# Nanobody mutants against a Staphylococcus helix-turn-helix protein

The target was a helix-turn-helix domain-containing protein from Staphylococcus, possibly a single domain of it.

Target sequence: MTKRKNRDLIKFGSIVREHRMNLSLKKDTRSYFLDDRVRQGLIEYEDLSVKTLTNIENGYNLPSLSTLKILSTALEIDFFQLLADVYDYIPRQ

Starting nanobody, numbered sequentially along the chain: QVQLVESGGGLVQAGGSLRLACIASGRTDSIEYYAWFRQAPGKEREFVAAISWRINTGYYGESVKGRFTISRDNAKNTVYLQMNRLKPEDTAVYFCAASTRSGGRVQRPDLFDFWGQGTQVTVSS

Computed backbone of the complex, before any changes:
Amino acid sequence: MTKRKNRDLIKFGSIVREHRMNLSLKKDTRSYFLDDRVRQGLIEYEDLSVKTLTNIENGYNLPSLSTLKILSTALEIDFFQLLADVYDYIPRQ
Amino acid sequence: QVQLVESGGGLVQAGGSLRLACIASGRTDSIEYYAWFRQAPGKEREFVAAISWRINTGYYGESVKGRFTISRDNAKNTVYLQMNRLKPEDTAVYFCAASTRSGGRVQRPDLFDFWGQGTQVTVSS
Repeated sequence: MTKRKNRDLIKFGSIVREHRMNLSLKKDTRSYFLDDRVRQGLIEYEDLSVKTLTNIENGYNLPSLSTLKILSTALEIDFFQLLADVYDYIPRQ
Repeated sequence: QVQLVESGGGLVQAGGSLRLACIASGRTDSIEYYAWFRQAPGKEREFVAAISWRINTGYYGESVKGRFTISRDNAKNTVYLQMNRLKPEDTAVYFCAASTRSGGRVQRPDLFDFWGQGTQVTVSS
């Protein structure tokens, strides 16, 4: 992973984390977030693991478009707005 | 080292409007969030609003949603708080705050390492 790609993915992940952290949930852990979103009927248990969300937020993985769509629903943000928020941090390679 | 200076406070009648400004100076290029907090006598500091500099997104405390608007002027390193339909309950010292930490919970004061001295807003009935 290049230095530029690493910096971009860290920034991408921090935007995802910002949206999660500011949902005003009772707890700020990723596990609680995912459990809560399943309870609210926004996602299914199988849609997104704690490990996958952790890797995205910490900048280890670029999510697929399918995963980004699941994230937009879980974060209660319009998909195209989430895409606009992260657009500059999508790596070219 | 970031310095924050608030202005625009004062006395206003209920139903009126005020616009606060926060001018940032020093090493501002790494700031991720600016926020407004307020503190009334005998009360804990309360989150009012925050702006994510990178994505230009505003976050608001429940008591001010729909009445207050946070905005920025990048060229002037200035953050504004437009306060409309003011109520006596809005009377407080308003503090500007800044954070260099990304991905944080903006409603928490401990996210913010830099604070202004505050400006008094008084709303009379």

All structures and effects described here were computed, not measured, and real binding may differ.

## Mutant 1: positions 54 and 105

Changing arginine 54 to glycine and arginine 105 to aspartate gave a nanobody predicted to bind far worse, so the starting design remained the template, the best design so far. Arg54 in CDR2 had rested against target Tyr89, and Arg105 in CDR3 had hydrogen-bonded to the backbone of target Met21. The mutant could not be placed reliably on the target, and either mutation might have been responsible.

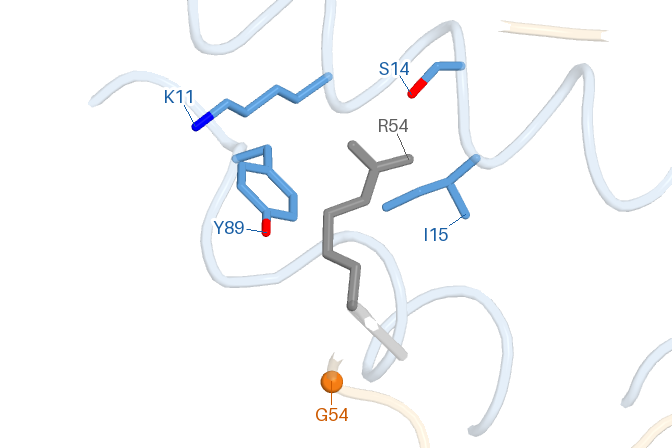
Arginine 54 to glycine, overlaid on the template's pose near target Lys11, Ile15 and Tyr89, with the old side chain gray, the new one orange and target residues blue. Only one of the repeated predictions is pictured each time, with dashes for its possible hydrogen bonds; the text follows the consensus of the predictions, so the two can differ.

## Mutant 2: position 54

Arginine 54 to tyrosine ranked better and became the template. The CDR2 side chain traded its contact with target Tyr89 for packing against target Lys11, which also gained a salt bridge with Glu32 in CDR1. Removing a positive charge near that lysine may have made the surface easier to approach.

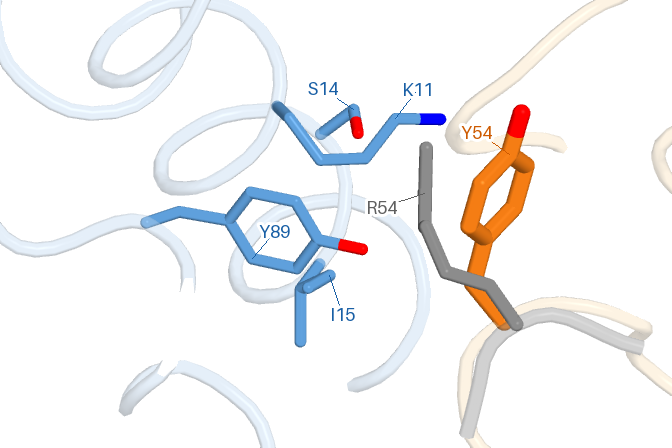
Arginine 54 to tyrosine, with target Lys11, Ser14, Ile15 and Tyr89.

## Mutant 3: position 54

Tyrosine 54 to phenylalanine was superior by the score and was carried forward. Both rings lay against target Lys11, whose side chain is largely hydrocarbon. The tyrosine hydroxyl appeared dispensable, but the unchanged contacts did not explain the gain.

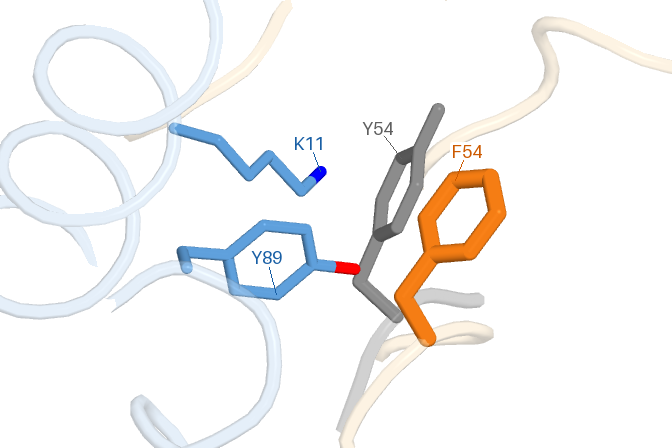
Tyrosine 54 to phenylalanine, with target Lys11 and Tyr89.

## Mutant 4: position 103

With glycine 103 to tryptophan, the nanobody ranked far worse, and the template was kept. This CDR3 glycine had only grazed Ser14, Arg17, Glu18 and Met21, along one face of a target helix. The mutant had no dependable bound structure. Those light contacts probably marked a close approach with no room for an indole ring, though the loop may also have needed glycine's flexibility.

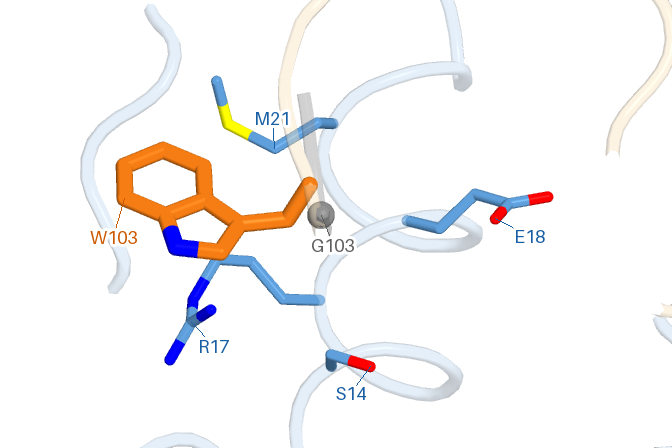
Glycine 103 to tryptophan, overlaid on the template's pose beside target Ser14, Arg17, Glu18 and Met21.

## Mutant 5: positions 54 and 57

Phenylalanine 54 to leucine, together with threonine 57 to lysine, was predicted to bind far better, and both CDR2 mutations entered the template. Where phenylalanine had packed only against target Lys11, leucine also reached target Ile15 and Tyr89. Thr57 had just brushed target Asp85, whereas the longer lysine lay against target His19. In CDR3, Arg108 gained a salt bridge with target Asp28.

Wider hydrophobic packing and a positive charge near Asp85 were both plausible benefits, but the credit could not be divided between the mutations.

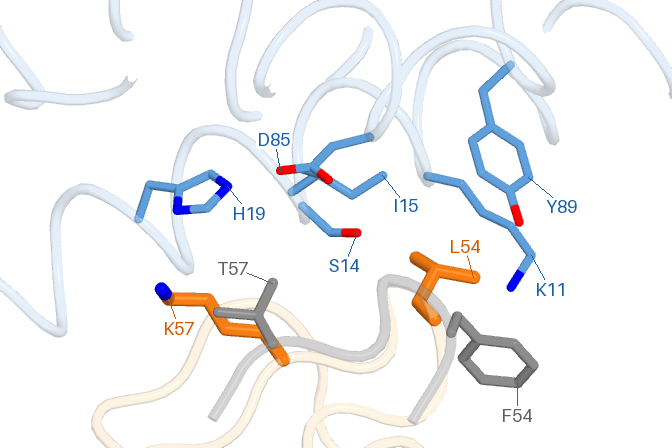
Phenylalanine 54 to leucine and threonine 57 to lysine, with target Lys11, Ile15, His19, Asp85 and Tyr89.

## Mutant 6: positions 32 and 104

The pairing of glutamate 32 to isoleucine with glycine 104 to arginine was far inferior by the score and was dropped. In this template, Glu32 in CDR1 had no stable contact with the target, while the backbone of Gly104 in CDR3 hydrogen-bonded to target Asn22. No convincing complex emerged for the mutant. A long side chain could have crowded that backbone contact, although the loss of the glutamate's charge could also have contributed.

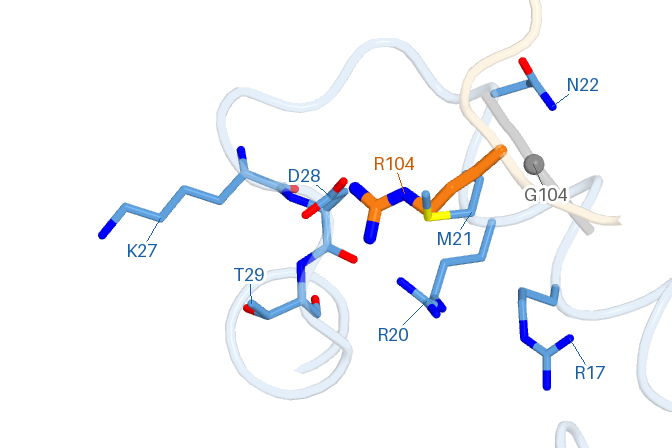
Glycine 104 to arginine, overlaid on the template's pose near target Arg17, Met21, Asn22 and Asp28.

## Mutant 7: position 108

Arginine 108 to glutamate ranked about the same, so the template retained arginine. The salt bridge from this CDR3 residue to Asp28, in a target loop, disappeared, and glutamate found no lasting partner. Since even a charge reversal was tolerated, the bridge probably contributed little, as is common for ion pairs exposed to water.

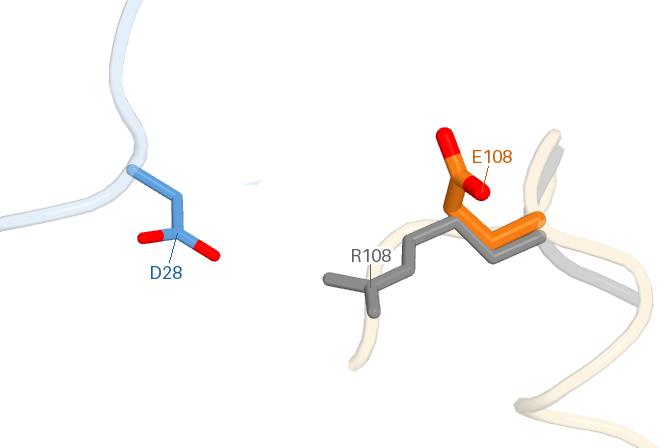
Arginine 108 to glutamate, with target Asp28.

## Mutant 8: positions 102 and 105

Predicted binding was far worse after serine 102 to aspartate and arginine 105 to tyrosine, and neither CDR3 mutation was kept. Ser102 had lightly touched target Ser14 and Arg17. Arg105 had packed against target Met21 and hydrogen-bonded to the backbone of target Leu25, and the mutant's position on the target was uncertain. Tyrosine would struggle to reproduce arginine's flexible reach, and aspartate is costly to shield from water, so either could have done the damage.

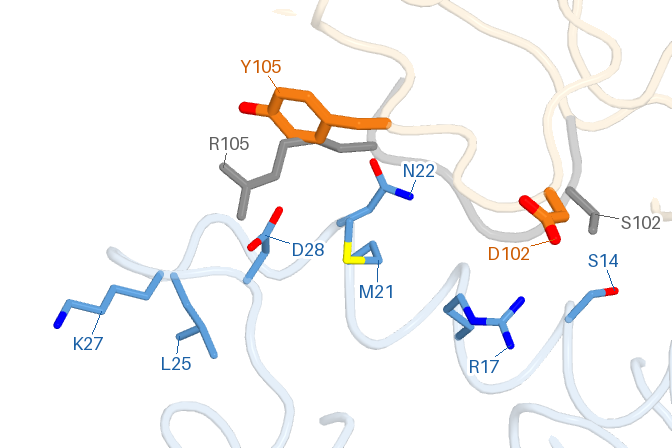
Serine 102 to aspartate and arginine 105 to tyrosine, overlaid on the template's pose near target Ser14, Arg17, Met21 and Leu25.

## Mutant 9: position 57

Lysine 57 to glutamate ranked far worse, leaving the template unchanged. The CDR2 lysine had packed against target His19, but with glutamate there was no reliable binding pose. Neutral threonine had been compatible with a complex earlier, so the likely problem was a negative charge placed near target Asp85.

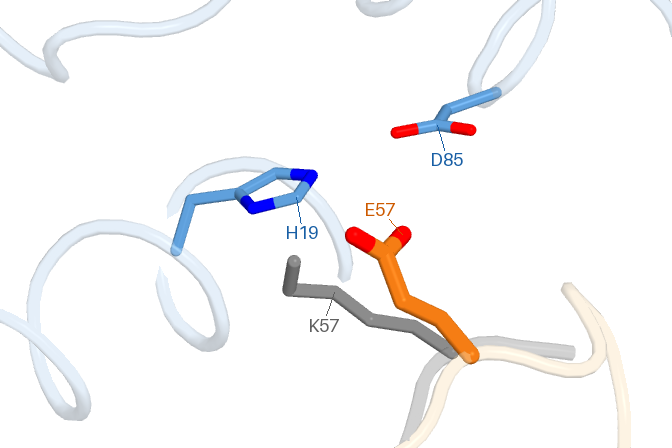
Lysine 57 to glutamate, overlaid on the template's pose beside target His19 and Asp85.

## Mutant 10: position 55

The isoleucine 55 to lysine mutant was predicted to bind far worse and was set aside. Ile55 in CDR2 had nestled against target Ile15, Glu18 and Asp85, whereas the mutant settled into no clear pose. Two acidic neighbors might seem to invite a lysine, but the site apparently needed a compact hydrophobic group against Ile15 more than a complementary charge.

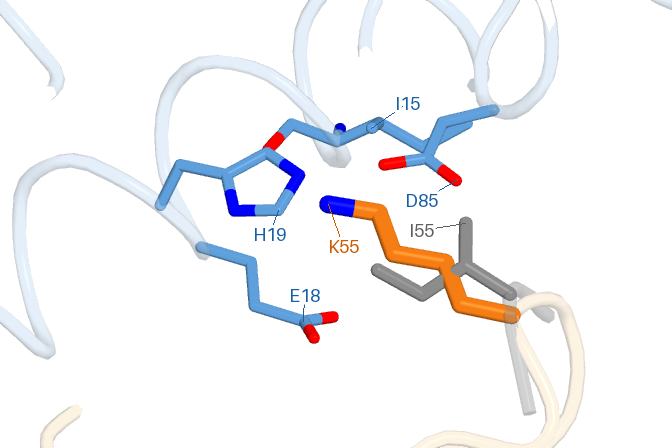
Isoleucine 55 to lysine, overlaid on the template's pose among target Ile15, Glu18, His19 and Asp85.

## Mutant 11: position 55

Isoleucine 55 to asparagine was far inferior by the score, and isoleucine stayed. Asparagine preserved the packing against target Ile15 and Asp85 and replaced packing against target Glu18 with a hydrogen bond. The backbone of nanobody Leu54 also gained a hydrogen bond to target Tyr89. These bonds presumably failed to repay the cost of burying a polar amide in place of a hydrocarbon, consistent with the lysine result.

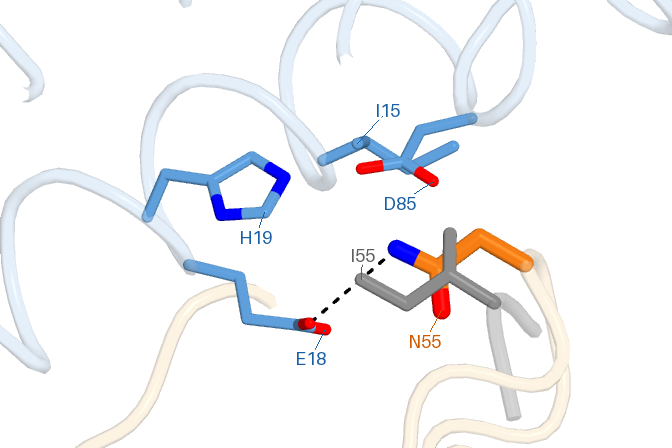
Isoleucine 55 to asparagine, with target Ile15, Glu18, His19 and Asp85.

## Mutant 12: position 52

Mutating serine 52 to lysine made the design rank far worse, so the template stood. Ser52 in CDR2 had hydrogen-bonded to target Glu18, as had nanobody Tyr33 and Tyr59 in the starting design. The mutant yielded no trustworthy complex. Lysine could in principle pair with the glutamate, but it was probably too long for a space that suited a small hydroxyl.

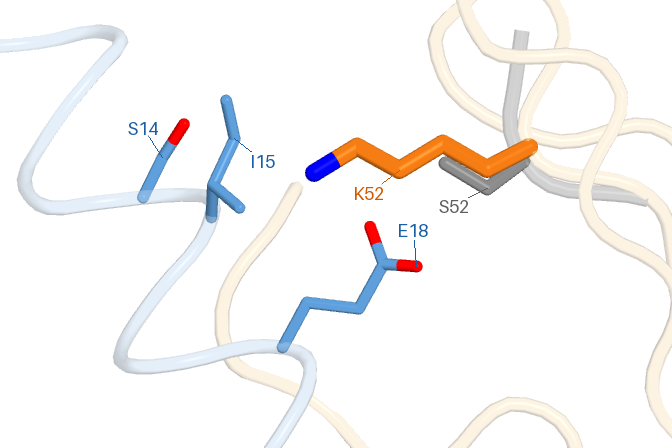
Serine 52 to lysine, overlaid on the template's pose beside target Ser14, Ile15 and Glu18.

## Mutant 13: position 54

Leucine 54 to alanine was about level by the score and was not adopted. Leucine's packing against target Lys11, Ile15 and Tyr89 shrank to a faint contact with Lys11. That packing therefore seemed largely optional, which cautioned against attributing the gain in mutant 5 to leucine's extra contacts.

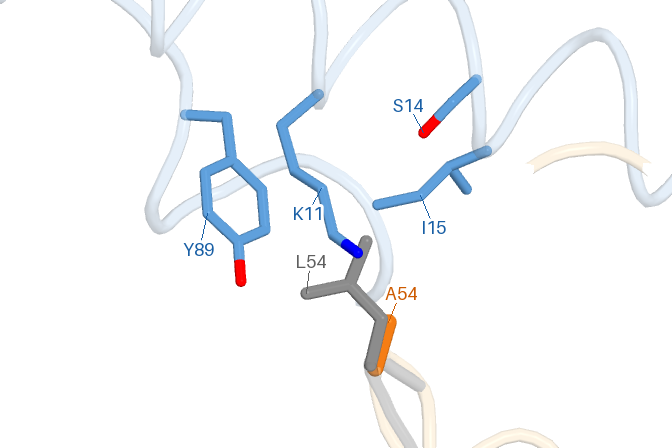
Leucine 54 to alanine, with target Lys11, Ser14, Ile15 and Tyr89.

## Mutant 14: position 54

Predicted binding was essentially unchanged by leucine 54 to threonine, and the template kept leucine. Threonine maintained the packing against target Lys11, Ile15 and Tyr89 and added a hydrogen bond to Lys11, with no net benefit. Unlike its neighbor at 55, this position appeared to accept small polar and nonpolar side chains alike.

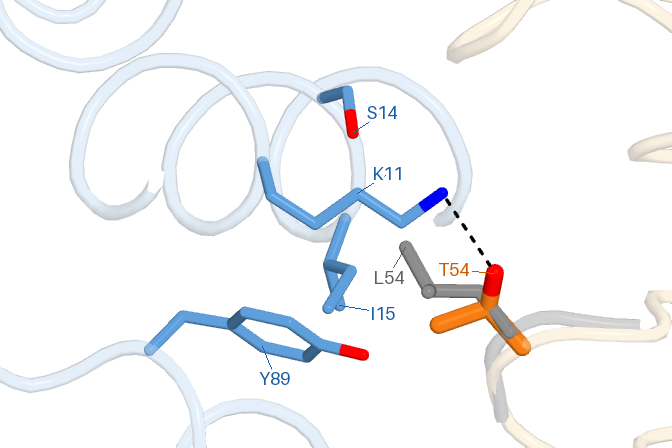
Leucine 54 to threonine, with target Lys11, Ser14, Ile15 and Tyr89.

## Mutant 15: positions 54 and 106

A mutant combining leucine 54 to methionine with valine 106 to histidine ranked far worse and was discarded. Leu54 had contacted target Lys11, Ile15 and Tyr89, while Val106 in CDR3 had both packed against target Asn22 and hydrogen-bonded to it through its own backbone. The mutant could not be positioned with confidence. Given the tolerance of position 54, the larger, more polar histidine was the likelier cause, but it was not tested alone.

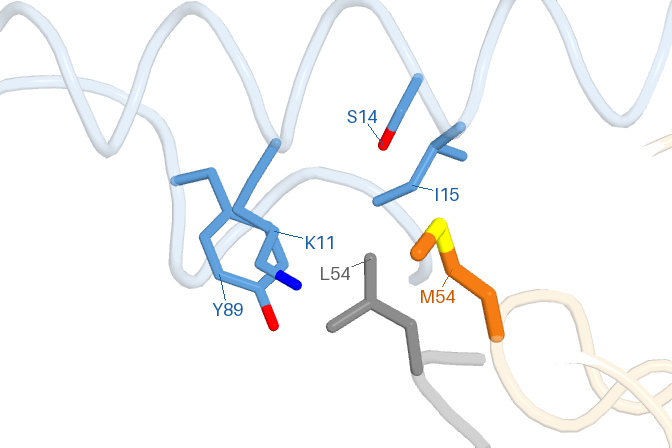
Leucine 54 to methionine, overlaid on the template's pose near target Lys11, Ser14, Ile15 and Tyr89.

## Mutant 16: positions 53 and 102

Tryptophan 53 to leucine plus serine 102 to leucine was superior by the score and became the template. Neither residue at position 53 in CDR2 held a stable contact with the target. In CDR3, Leu102 packed against target Ser14, where serine had only skimmed Ser14 and Arg17. Meanwhile, nanobody Lys57 lost its contact with target His19, and nanobody Arg105 lost its hydrogen bond to the backbone of target Leu25.

Leu102 may have filled spare room beside the helix, but an indirect effect of Leu53 on the shape of CDR2 was also possible.

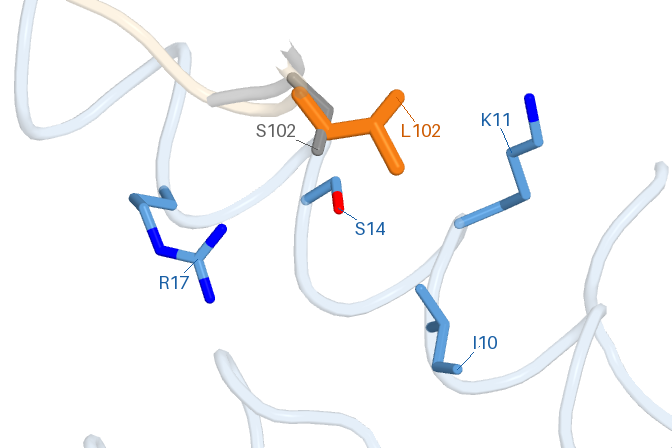
Serine 102 to leucine, with target Ile10, Lys11, Ser14 and Arg17.

## Mutant 17: positions 55 and 105

With isoleucine 55 to asparagine and arginine 105 to tyrosine, the nanobody was predicted to bind far worse, and the template was retained. Ile55 had packed against target Ile15, Glu18 and Asp85, while Arg105 had lain against target Met21 and formed a salt bridge with target Asp28. No credible pose was found for the mutant. Asn55 alone had been very costly in an earlier template, so the share due to Tyr105 remained unknown.

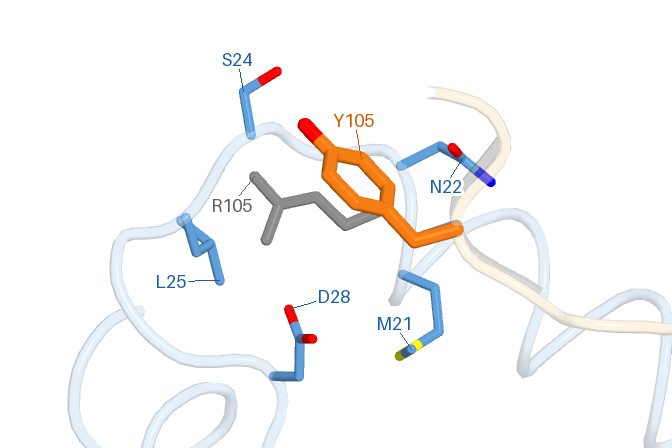
Arginine 105 to tyrosine, overlaid on the template's pose near target Met21, Asn22, Leu25 and Asp28.

## The final design and what the target favored

Mutant 16 was the best design overall, ranking far better than the start with a confidently predicted interface. It carried tryptophan 53 to leucine, arginine 54 to leucine, threonine 57 to lysine and serine 102 to leucine.

Final sequence: QVQLVESGGGLVQAGGSLRLACIASGRTDSIEYYAWFRQAPGKEREFVAAISLLINKGYYGESVKGRFTISRDNAKNTVYLQMNRLKPEDTAVYFCAASTRLGGRVQRPDLFDFWGQGTQVTVSS

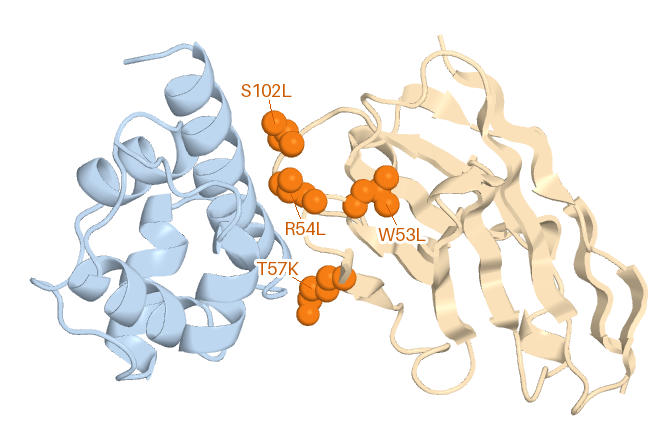
The final complex, with the target pale blue, the nanobody pale orange and side chains that differ from the start shown as orange spheres.

The predictions favored an interface centered on target Glu18 and Asn22. Glu18 took hydrogen bonds from the hydroxyls of nanobody Tyr33, Ser52 and Tyr59, while Asn22 met Tyr59 and the backbones of nanobody Gly104 and Val106. Beside these, position 55 called for a hydrophobic side chain such as isoleucine against target Ile15, position 52 for a small hydroxyl, and position 103 for the minimal bulk of glycine.

Nanobody Gly104, Val106 and Arg105, the last contacting target Met21 and Asp28, also seemed worth keeping, although they were only ever changed alongside other residues. Leucine at 102 and lysine at 57 were favored as members of pairs. Position 54 did about equally well with leucine, alanine or threonine, and the salt bridge from 108 appeared optional.

The predictions argued against long or bulky side chains at 52 and 103, polar or charged ones at 55, a negative charge at 57 near target Asp85, and arginine at 54 near target Lys11.